Mutating a minibinder against a DUF5672 domain

The target is a DUF5672 domain-containing protein from Cytophagales, possibly a single domain of it, and the binder is a helical miniprotein of 86 residues.

Target sequence: MRELAAIVIPCFGADRHMTELALIRHAWRELPGFSLVFAGPDGMDENGLKAAFPGCTVYKFDASFFEDRKSYTSLTLKEDFYDIFGWSEFILLFEPSTFIVKNQLHYWCKQGYDYIAGNDGCLSLRNVDRFRSHTKKNRREIHRFLSGNGTITSDHPFWEKKSKGIWPSLRSPTRIVSTYFSRPLAYHLAAPGHQELPFALTGIDIHSEAHSQWLKAREQHKDI

Starting binder: MTEEEEEEFIRRVRNNPEFQEALKKLIIIVALPQSEEVREYAKKQARRKGLNLSDSELIEYIQNLDSEDFLEFLRFILRKMRERSR

Predicted structure:
Amino acid sequence: MRELAAIVIPCFGADRHMTELALIRHAWRELPGFSLVFAGPDGMDENGLKAAFPGCTVYKFDASFFEDRKSYTSLTLKEDFYDIFGWSEFILLFEPSTFIVKNQLHYWCKQGYDYIAGNDGCLSLRNVDRFRSHTKKNRREIHRFLSGNGTITSDHPFWEKKSKGIWPSLRSPTRIVSTYFSRPLAYHLAAPGHQELPFALTGIDIHSEAHSQWLKAREQHKDI
Amino acid sequence: MTEEEEEEFIRRVRNNPEFQEALKKLIIIVALPQSEEVREYAKKQARRKGLNLSDSELIEYIQNLDSEDFLEFLRFILRKMRERSR
Repeated sequence: MRELAAIVIPCFGADRHMTELALIRHAWRELPGFSLVFAGPDGMDENGLKAAFPGCTVYKFDASFFEDRKSYTSLTLKEDFYDIFGWSEFILLFEPSTFIVKNQLHYWCKQGYDYIAGNDGCLSLRNVDRFRSHTKKNRREIHRFLSGNGTITSDHPFWEKKSKGIWPSLRSPTRIVSTYFSRPLAYHLAAPGHQELPFALTGIDIHSEAHSQWLKAREQHKDI
Repeated sequence: MTEEEEEEFIRRVRNNPEFQEALKKLIIIVALPQSEEVREYAKKQARRKGLNLSDSELIEYIQNLDSEDFLEFLRFILRKMRERSR
């Protein structure tokens, strides 16, 4: 039996920031019953991840895919990336600056879309079979996208193009509906009126020296 | 955010208890660890209520704030975020 979805965390660098780990732990607790998967370079320390997240899965890829955003984008545009997830109907690609607000992963998987993403590329829900097929069938177009003159920070522009037009080959919700899947925190704070909470808030600022110092002080006291 | 945008956001949060609970978790995960000012503000607010809290007690304190005390806390947070963005 195929699982409905897996939460997939890309692992950049040697270390995970303590706030990232806290956001991942929060997400896994808020989304019970979904597998947690770490996808990272073939030299990463999986024992630490398995100790912190018992029962998680770790998939390793060539370390070159994790050197920068463009290299990672080339990985998520490969058929082989989706092949490894053939045991799941969907993957939720979850960058760990994301805060899960609601237990809605099952809901979003059942809406009939192939691709749901926020504009910032930090969180996306992807139908594995559809993405496997599109990456296989569109190799030349993917090559042109990766070879273009523009700065590449995510594969969202490529998939957004596939979701638009008269005869879109990839089913995605409208822009308005997508804001209830994922919304940058800064945008949500600025939005007027009484909007319903989104499934997730993205763009959480996790890079602070004061944060590191607080975590060290808390560990020294061991009160909790 | 302008002061008007902050007050509009506070009104939205007041009218949405589920959002208040989510923001409490976000503050605990992100803001509380990052900022001594946030921790000291929580202690100051608690002292007005007769509580003398240690750092280790702040998580439970924030989780259990009633709506109006939480909104007062949230105004402080938003003000600090505005000052950082300059």

The starting design rests mainly on its second helix. There, Phe19, Lys25, Leu26, Ile29 and Val30 cover a largely nonpolar target surface that includes Leu23, Phe99, Leu185, His188, Leu197 and Ile204. Farther along, binder Pro33 meets the target's His211 and Trp214, and Gln34 hydrogen-bonds to the backbone of its Asp205. The binder's first helix lies against the target's Leu189 and the loop that follows.

All structures here are predicted, and each effect comes from comparing modelled interfaces, with nothing measured. Every variant is built on and compared with the best design so far, called the reference. Mutations always refer to the binder.

1. Consider Q34V, which replaces the glutamine bonded to the backbone of target Asp205. It is predicted to hurt binding, and the reference stands. The variant has no reliable pose, but valine's side chain cannot form a hydrogen bond, and its branching near the backbone may suit this spot poorly.

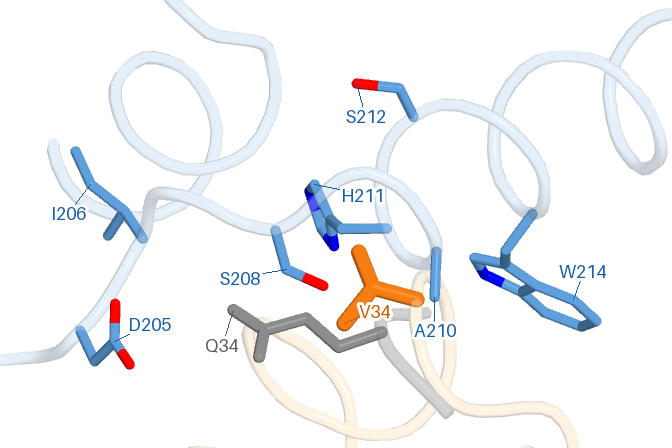
Q34V laid onto the earlier design's pose near target Asp205, Ile206 and His211, with the old side chain gray, the new one orange and target residues blue. Each close-up shows one of several predicted models, with close polar atoms joined by dashes; the text follows the consensus of the predictions, so the two can differ.

2. L26Y/Q34R alters the same glutamine and the leucine lying on the target's Phe99 and Leu185. Against the reference, it likely loses by a wide margin on predicted binding and is dropped. The model cannot place it with confidence. Both side chains grow, so crowding at either site is plausible.

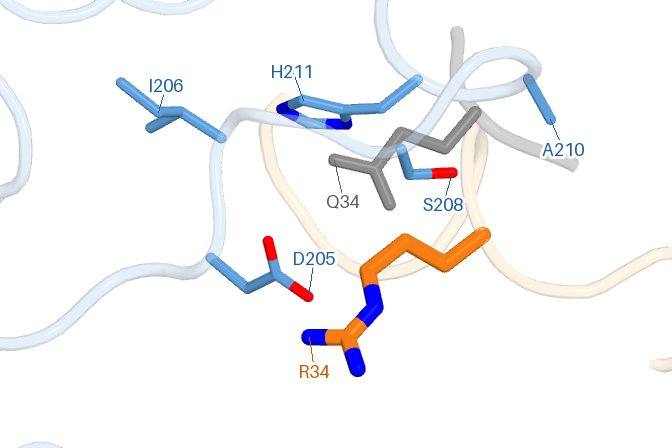
Q34R beside target Asp205, Ile206 and His211.

3. R84Y changes an arginine in helix 5 that has no steady hold on the target. Checked in silico, it looks about even and is not kept. The pose shifts, bringing binder Val30 against target Thr19, but tyrosine finds no lasting partner either, which probably explains the tie.

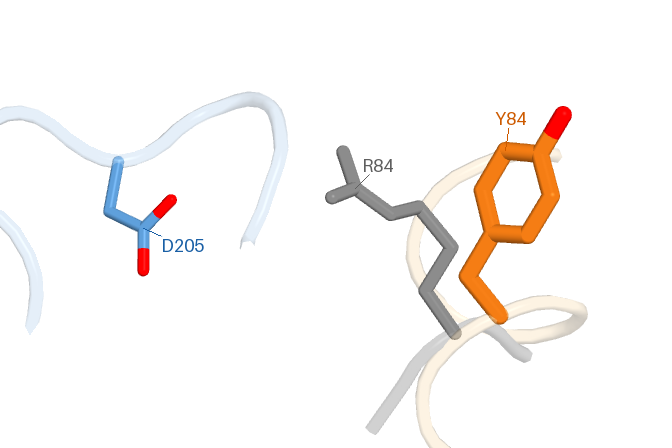
R84Y near target Asp205.

4. L23F/Q34L replaces a leucine with no steady target contact and the glutamine bonded to target Asp205. The model suggests that the pair enhances recognition of the target, and it becomes the reference. In a shifted pose, Phe23 reaches the target's Leu185, His188 and Leu189, Leu34 rests on its Ile206, and binder Glu18 gains a salt bridge to target Lys102. The larger ring plausibly covers nonpolar surface that leucine could not reach, though neither mutation is tested alone.

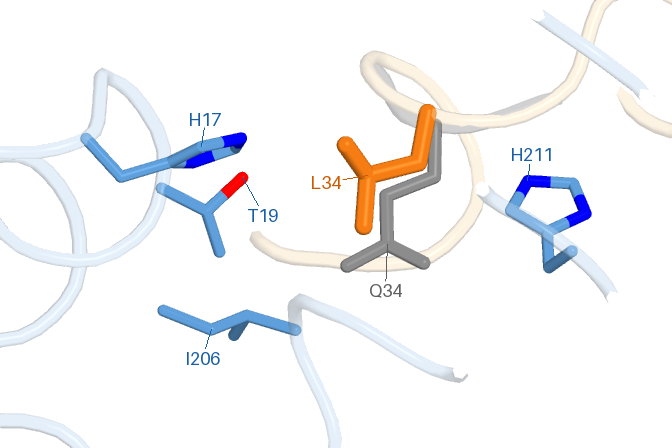
Q34L near target Thr19, Ile206 and His211, with the old binder laid onto the new pose.

5. L34H exchanges the leucine now resting on target Ile206. For this variant, predicted association is disfavored relative to the reference, so leucine stays. Histidine hydrogen-bonds to the target's Thr19 and touches Ser208, but leaves Ile206. The new bond apparently does not repay the lost packing.

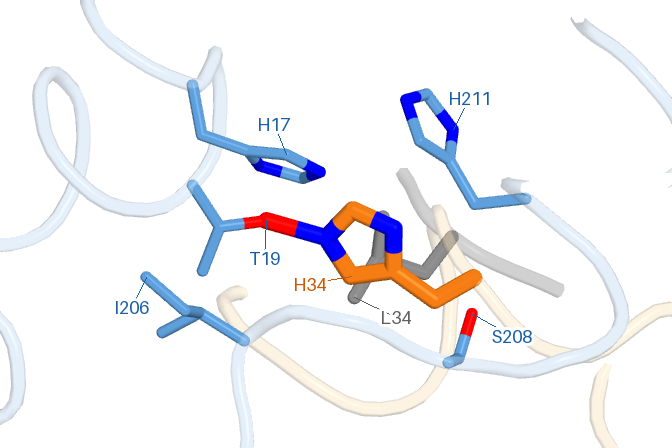
L34H among target Thr19, Ile206 and Ser208.

6. Consider R12K/R84Y, at two arginines that only graze the target's Gly193 and His211, respectively. The pair is predicted to hurt binding badly and is discarded. The pose moves, with Lys12 brushing the target loop around Gly193 and Tyr84 lying on target Gln213 and Trp214. R84Y was neutral in the starting design, which casts suspicion on R12K, but the contacts do not explain so large a loss.

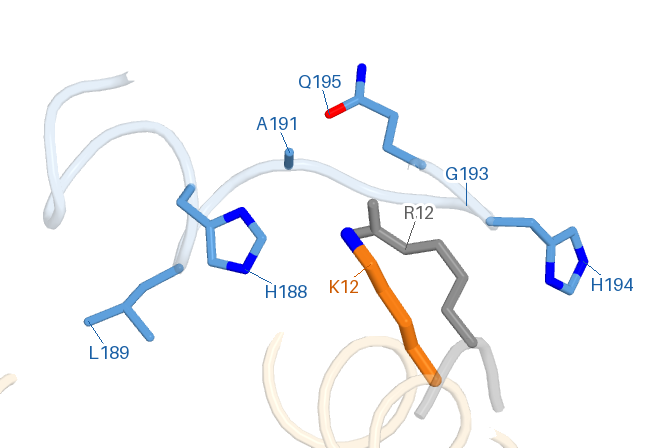
R12K beside target Ala191, Gly193 and His194.

7. L26W/L34Y replaces two leucines, the first on the target's Phe99 and Leu185 and the second on its Ile206. Against the reference, it likely loses heavily on predicted binding and is set aside. Trp26 meets the target's Phe99, Ile204 and Ile206, while Tyr34 moves to its Met18, Thr19 and Ala22. The bulky rings seem to displace the helix, since binder Phe23 loses target His188 and Leu189, and binder Ile29 loses target Leu23.

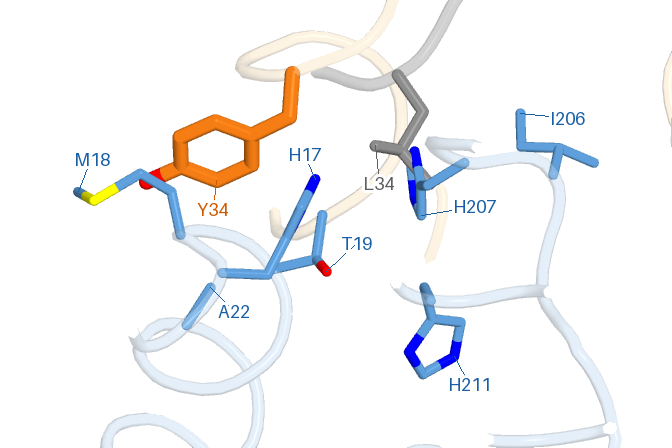
L34Y beside target Met18, Thr19, Ala22 and Ile206.

8. R12F/V30N changes the arginine grazing target Gly193 and the valine packed against target Thr19 and Ile204. Checked in silico, it looks like a major downgrade, and the reference holds. No dependable pose emerges. Burying a polar amide against isoleucine could be costly, as could losing arginine's hydrogen-bonding groups beside the loop.

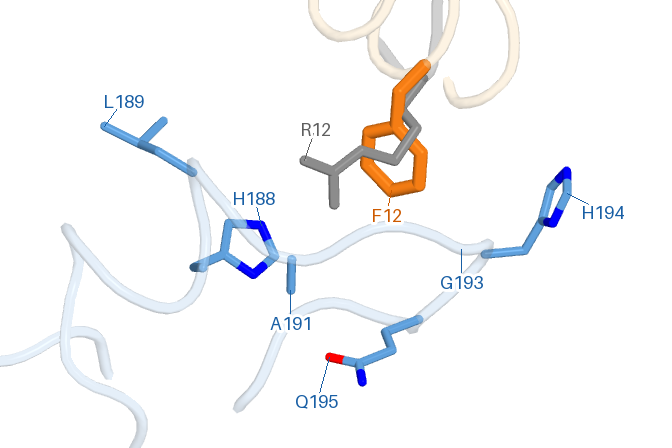
R12F laid onto the earlier design's pose near target His188, Gly193 and His194.

9. E8R/L26E alters a glutamate with no stable target contact and the leucine on target Phe99 and Leu185. The model suggests that this greatly hinders recognition, and the variant is dropped. Its placement is uncertain, but a carboxylate forced against two hydrophobic residues is the likelier cause, because it would shed water without gaining a polar partner.

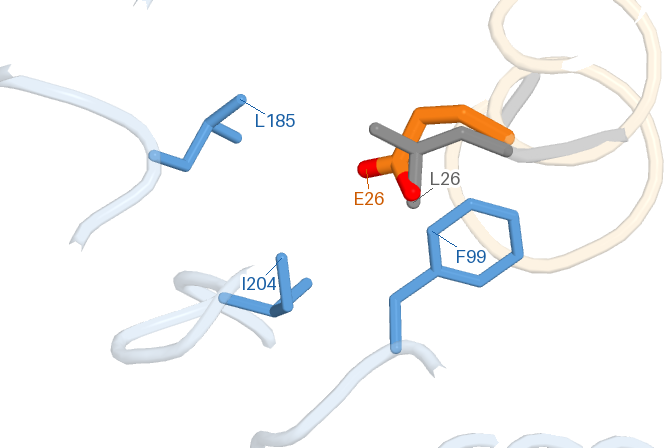
L26E laid onto the earlier design's pose near target Phe99, Leu185 and Ile204.

10. F23M/R84I replaces the ring on the target's Leu185, His188 and Leu189, along with the arginine skimming its His211. Predicted association is strongly disfavored relative to the reference, which is retained. Neither new residue holds the target, the pose shifts, and binder Leu26 loses target Leu185. Methionine is hydrophobic but may lack the broad, rigid face this patch needs.

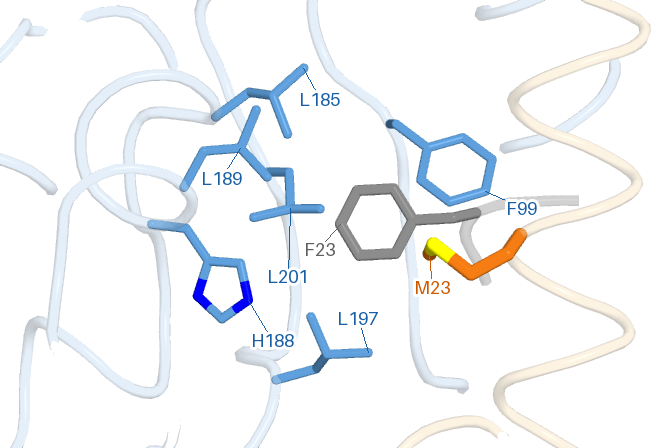
F23M near target Leu185, His188 and Leu189.

11. Consider F23N/R84N, which removes the same ring from target Leu185, His188 and Leu189 and the same lightly engaged arginine. It is predicted to hurt binding severely and is not kept. Neither asparagine makes a steady contact. Despite some new packing elsewhere in the shifted pose, binder Phe19 loses target His188 and Leu26 again loses target Leu185. Phe23 may therefore help seat its neighbors, although position 84 changes in both tests.

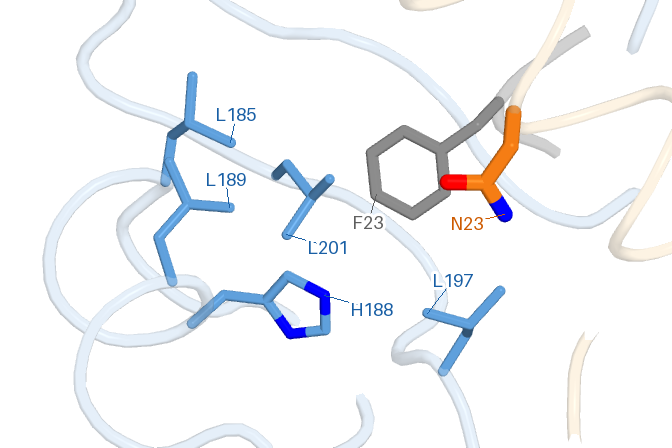
F23N near target Leu185, His188 and Leu189.

12. E5Q changes a helix 1 glutamate that has no consistent target contact. Against the reference, it likely wins on predicted binding and takes its place. Gln5 hydrogen-bonds to the backbone of target Ala190, plausibly because an amide can donate to a carbonyl where a carboxylate cannot. Binder Leu78 and Met81 also settle on target Leu189, and Val30 on target Leu23, while binder Lys25 loses a salt bridge to target Glu30.

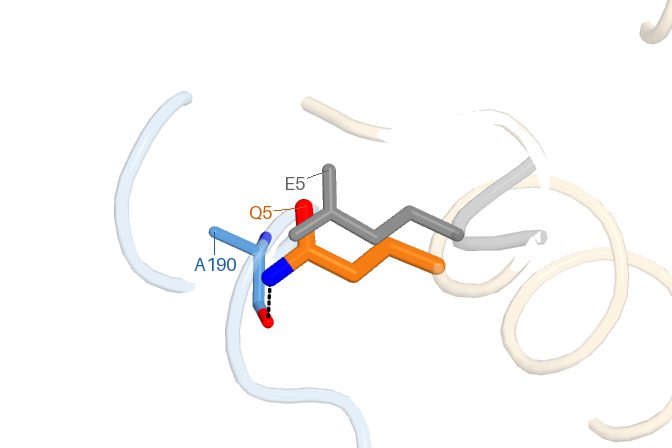
E5Q beside target Ala190.

13. L34Q/E60D replaces the leucine, now on target Thr19 and Ile206, and a helix 4 glutamate with no steady partner. Checked in silico, it looks like an upgrade and becomes the reference. The restored Gln34 keeps that packing and hydrogen-bonds to the target's Thr19 and the backbone of Asp205 and His207. Asp60 bonds to target His221, and binder Leu32, Pro33 and Ile59 gather on target Trp214. Either mutation could contribute. Glutamine's return also hints that Phe23 drove the gain in variant 4.

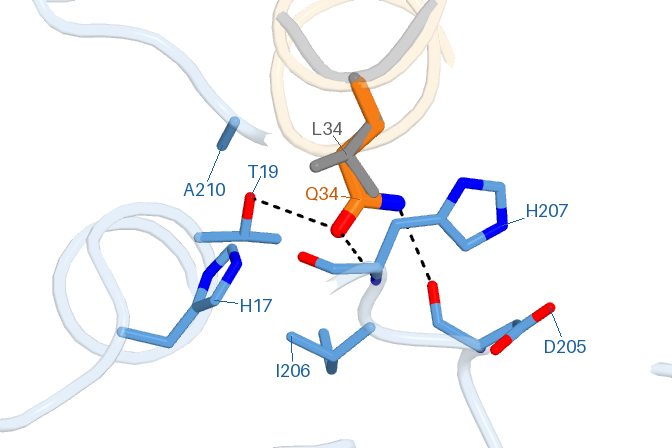
L34Q among target Thr19, Asp205, Ile206 and His207, with the old binder laid onto the new pose.

14. F19L/D60E changes the ring lying on the target's His188, Gln195, Glu196 and Leu197, and the aspartate bonded to its His221. The model suggests that the pair sharply hinders recognition, so it is discarded. Leu19 keeps only target Leu197, and Glu60 has no steady contact. Binder Glu18 loses its salt bridge and Gln34 lets go of target His207. Weakening two separate anchors may account for the size of the loss.

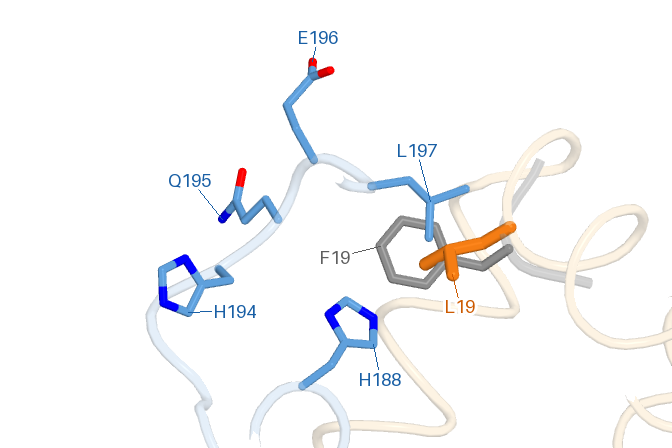
F19L near target His188, Gln195, Glu196 and Leu197.

15. F19I/S56L replaces that same ring and a serine at the fringe of the target's Ala217, Gln220 and His221. Predicted association is disfavored relative to the reference, which stands. Leu56 packs against target Lys216 and Ala217, but Ile19 retains only Leu197, and the binder's Glu18 salt bridge again disappears. Both aliphatic replacements miss target His188, suggesting that position 19 needs a ring to span the site.

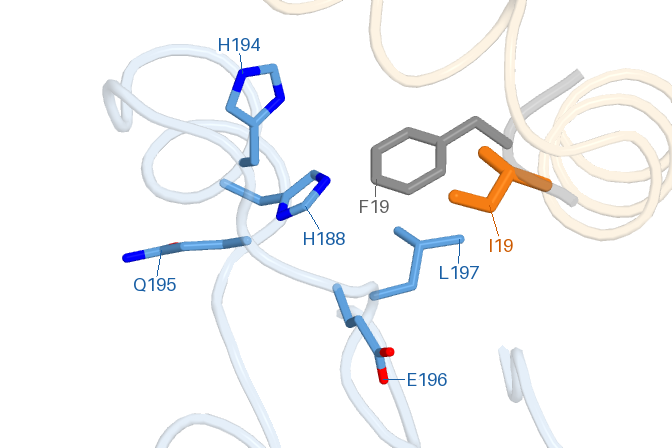
F19I near target His188, Gln195, Glu196 and Leu197.

16. Consider V30Y/I59V. The valine sits among the target's Thr19, Leu23 and Ile204, and the isoleucine against its Trp214, Arg218 and His221. The pair is predicted to hurt binding greatly and is dropped. No trustworthy pose results. Tyrosine may overfill a valine-sized space, while shortening position 59 may loosen its packing.

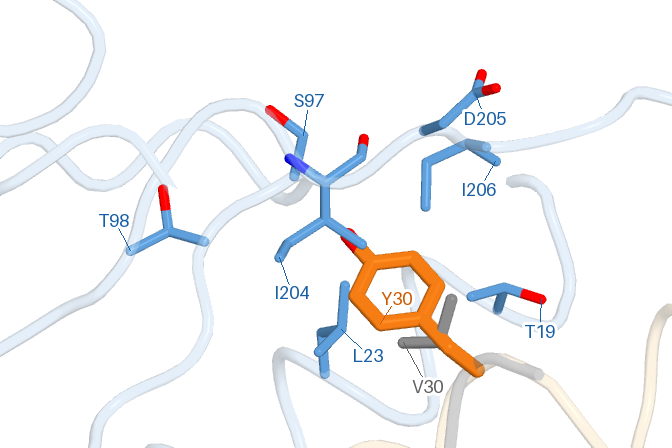
V30Y laid onto the earlier design's pose near target Thr19, Leu23 and Ile204.

17. F19W/M81K replaces the phenylalanine spanning target His188 and Gln195 to Leu197, and the methionine on target Leu189. Against the reference, it likely wins on predicted binding and is carried forward. Trp19 holds both His188 and Leu197 of the target, while Lys81 only brushes its Leu189 and Asp205. Binder Phe23 trades target Leu185 for Leu197 and Leu201. The two rings may fill this surface better together, though a contribution from lysine cannot be excluded.

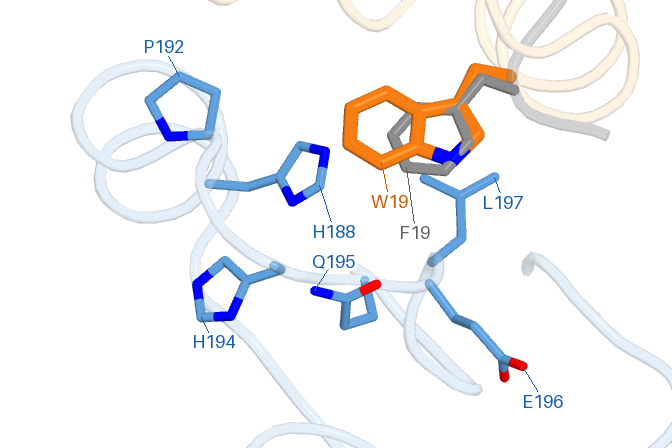
F19W beside target His188 and Leu197.

18. E8A shortens a glutamate that now lies against target Pro192. Checked in silico, it looks like a tie, and the reference is unchanged. Alanine still touches the proline, so the carboxylate probably adds little. The loss of a backbone hydrogen bond from binder Gln34 to target Ser208 has no evident cost.

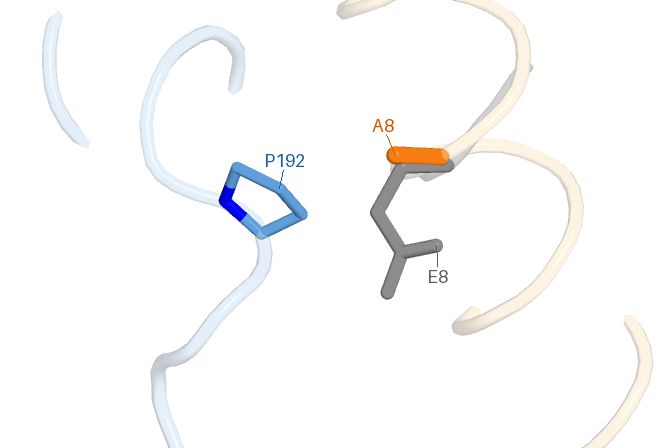
E8A beside target Pro192.

The best design is variant 17, which is predicted to bind far better than the start and has a confidently modelled interface. It carries E5Q/F19W/L23F/E60D/M81K, with position 34 back at glutamine.

Final binder: MTEEQEEEFIRRVRNNPEWQEAFKKLIIIVALPQSEEVREYAKKQARRKGLNLSDSELIDYIQNLDSEDFLEFLRFILRKKRERSR

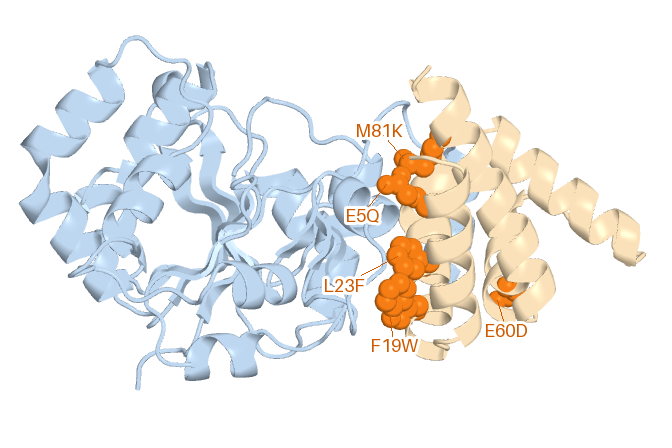
The final complex, with the target pale blue, the binder pale orange and side chains that differ from the start as orange spheres.

The predictions favor a binder whose second helix presents aromatic rings at positions 19 and 23 to the target's His188, Leu197 and Leu201. Beside them, they favor modest aliphatic residues: Leu26 on target Phe99 and Leu185, and Val30 on target Thr19, Leu23 and Ile204. Binder Ile29 extends this patch, and Leu32, Pro33 and Ile59 cover target Trp214.

Around this core, the favored polar residues have specific target partners: Gln5 with the Ala190 backbone, Arg12 with the His194 backbone, Glu18 with Lys102, Gln34 with Thr19 and the loop from Asp205 to Ser208, and Asp60 with His221. Position 8 tolerates alanine.

The models argue against nonaromatic residues at 19 or 23, bulk or polarity at 26 or 30, valine or a ring at 34, and replacing Arg12. Most of these lessons come from paired mutations, so they are less certain than the single-mutation results at positions 5, 8 and 34.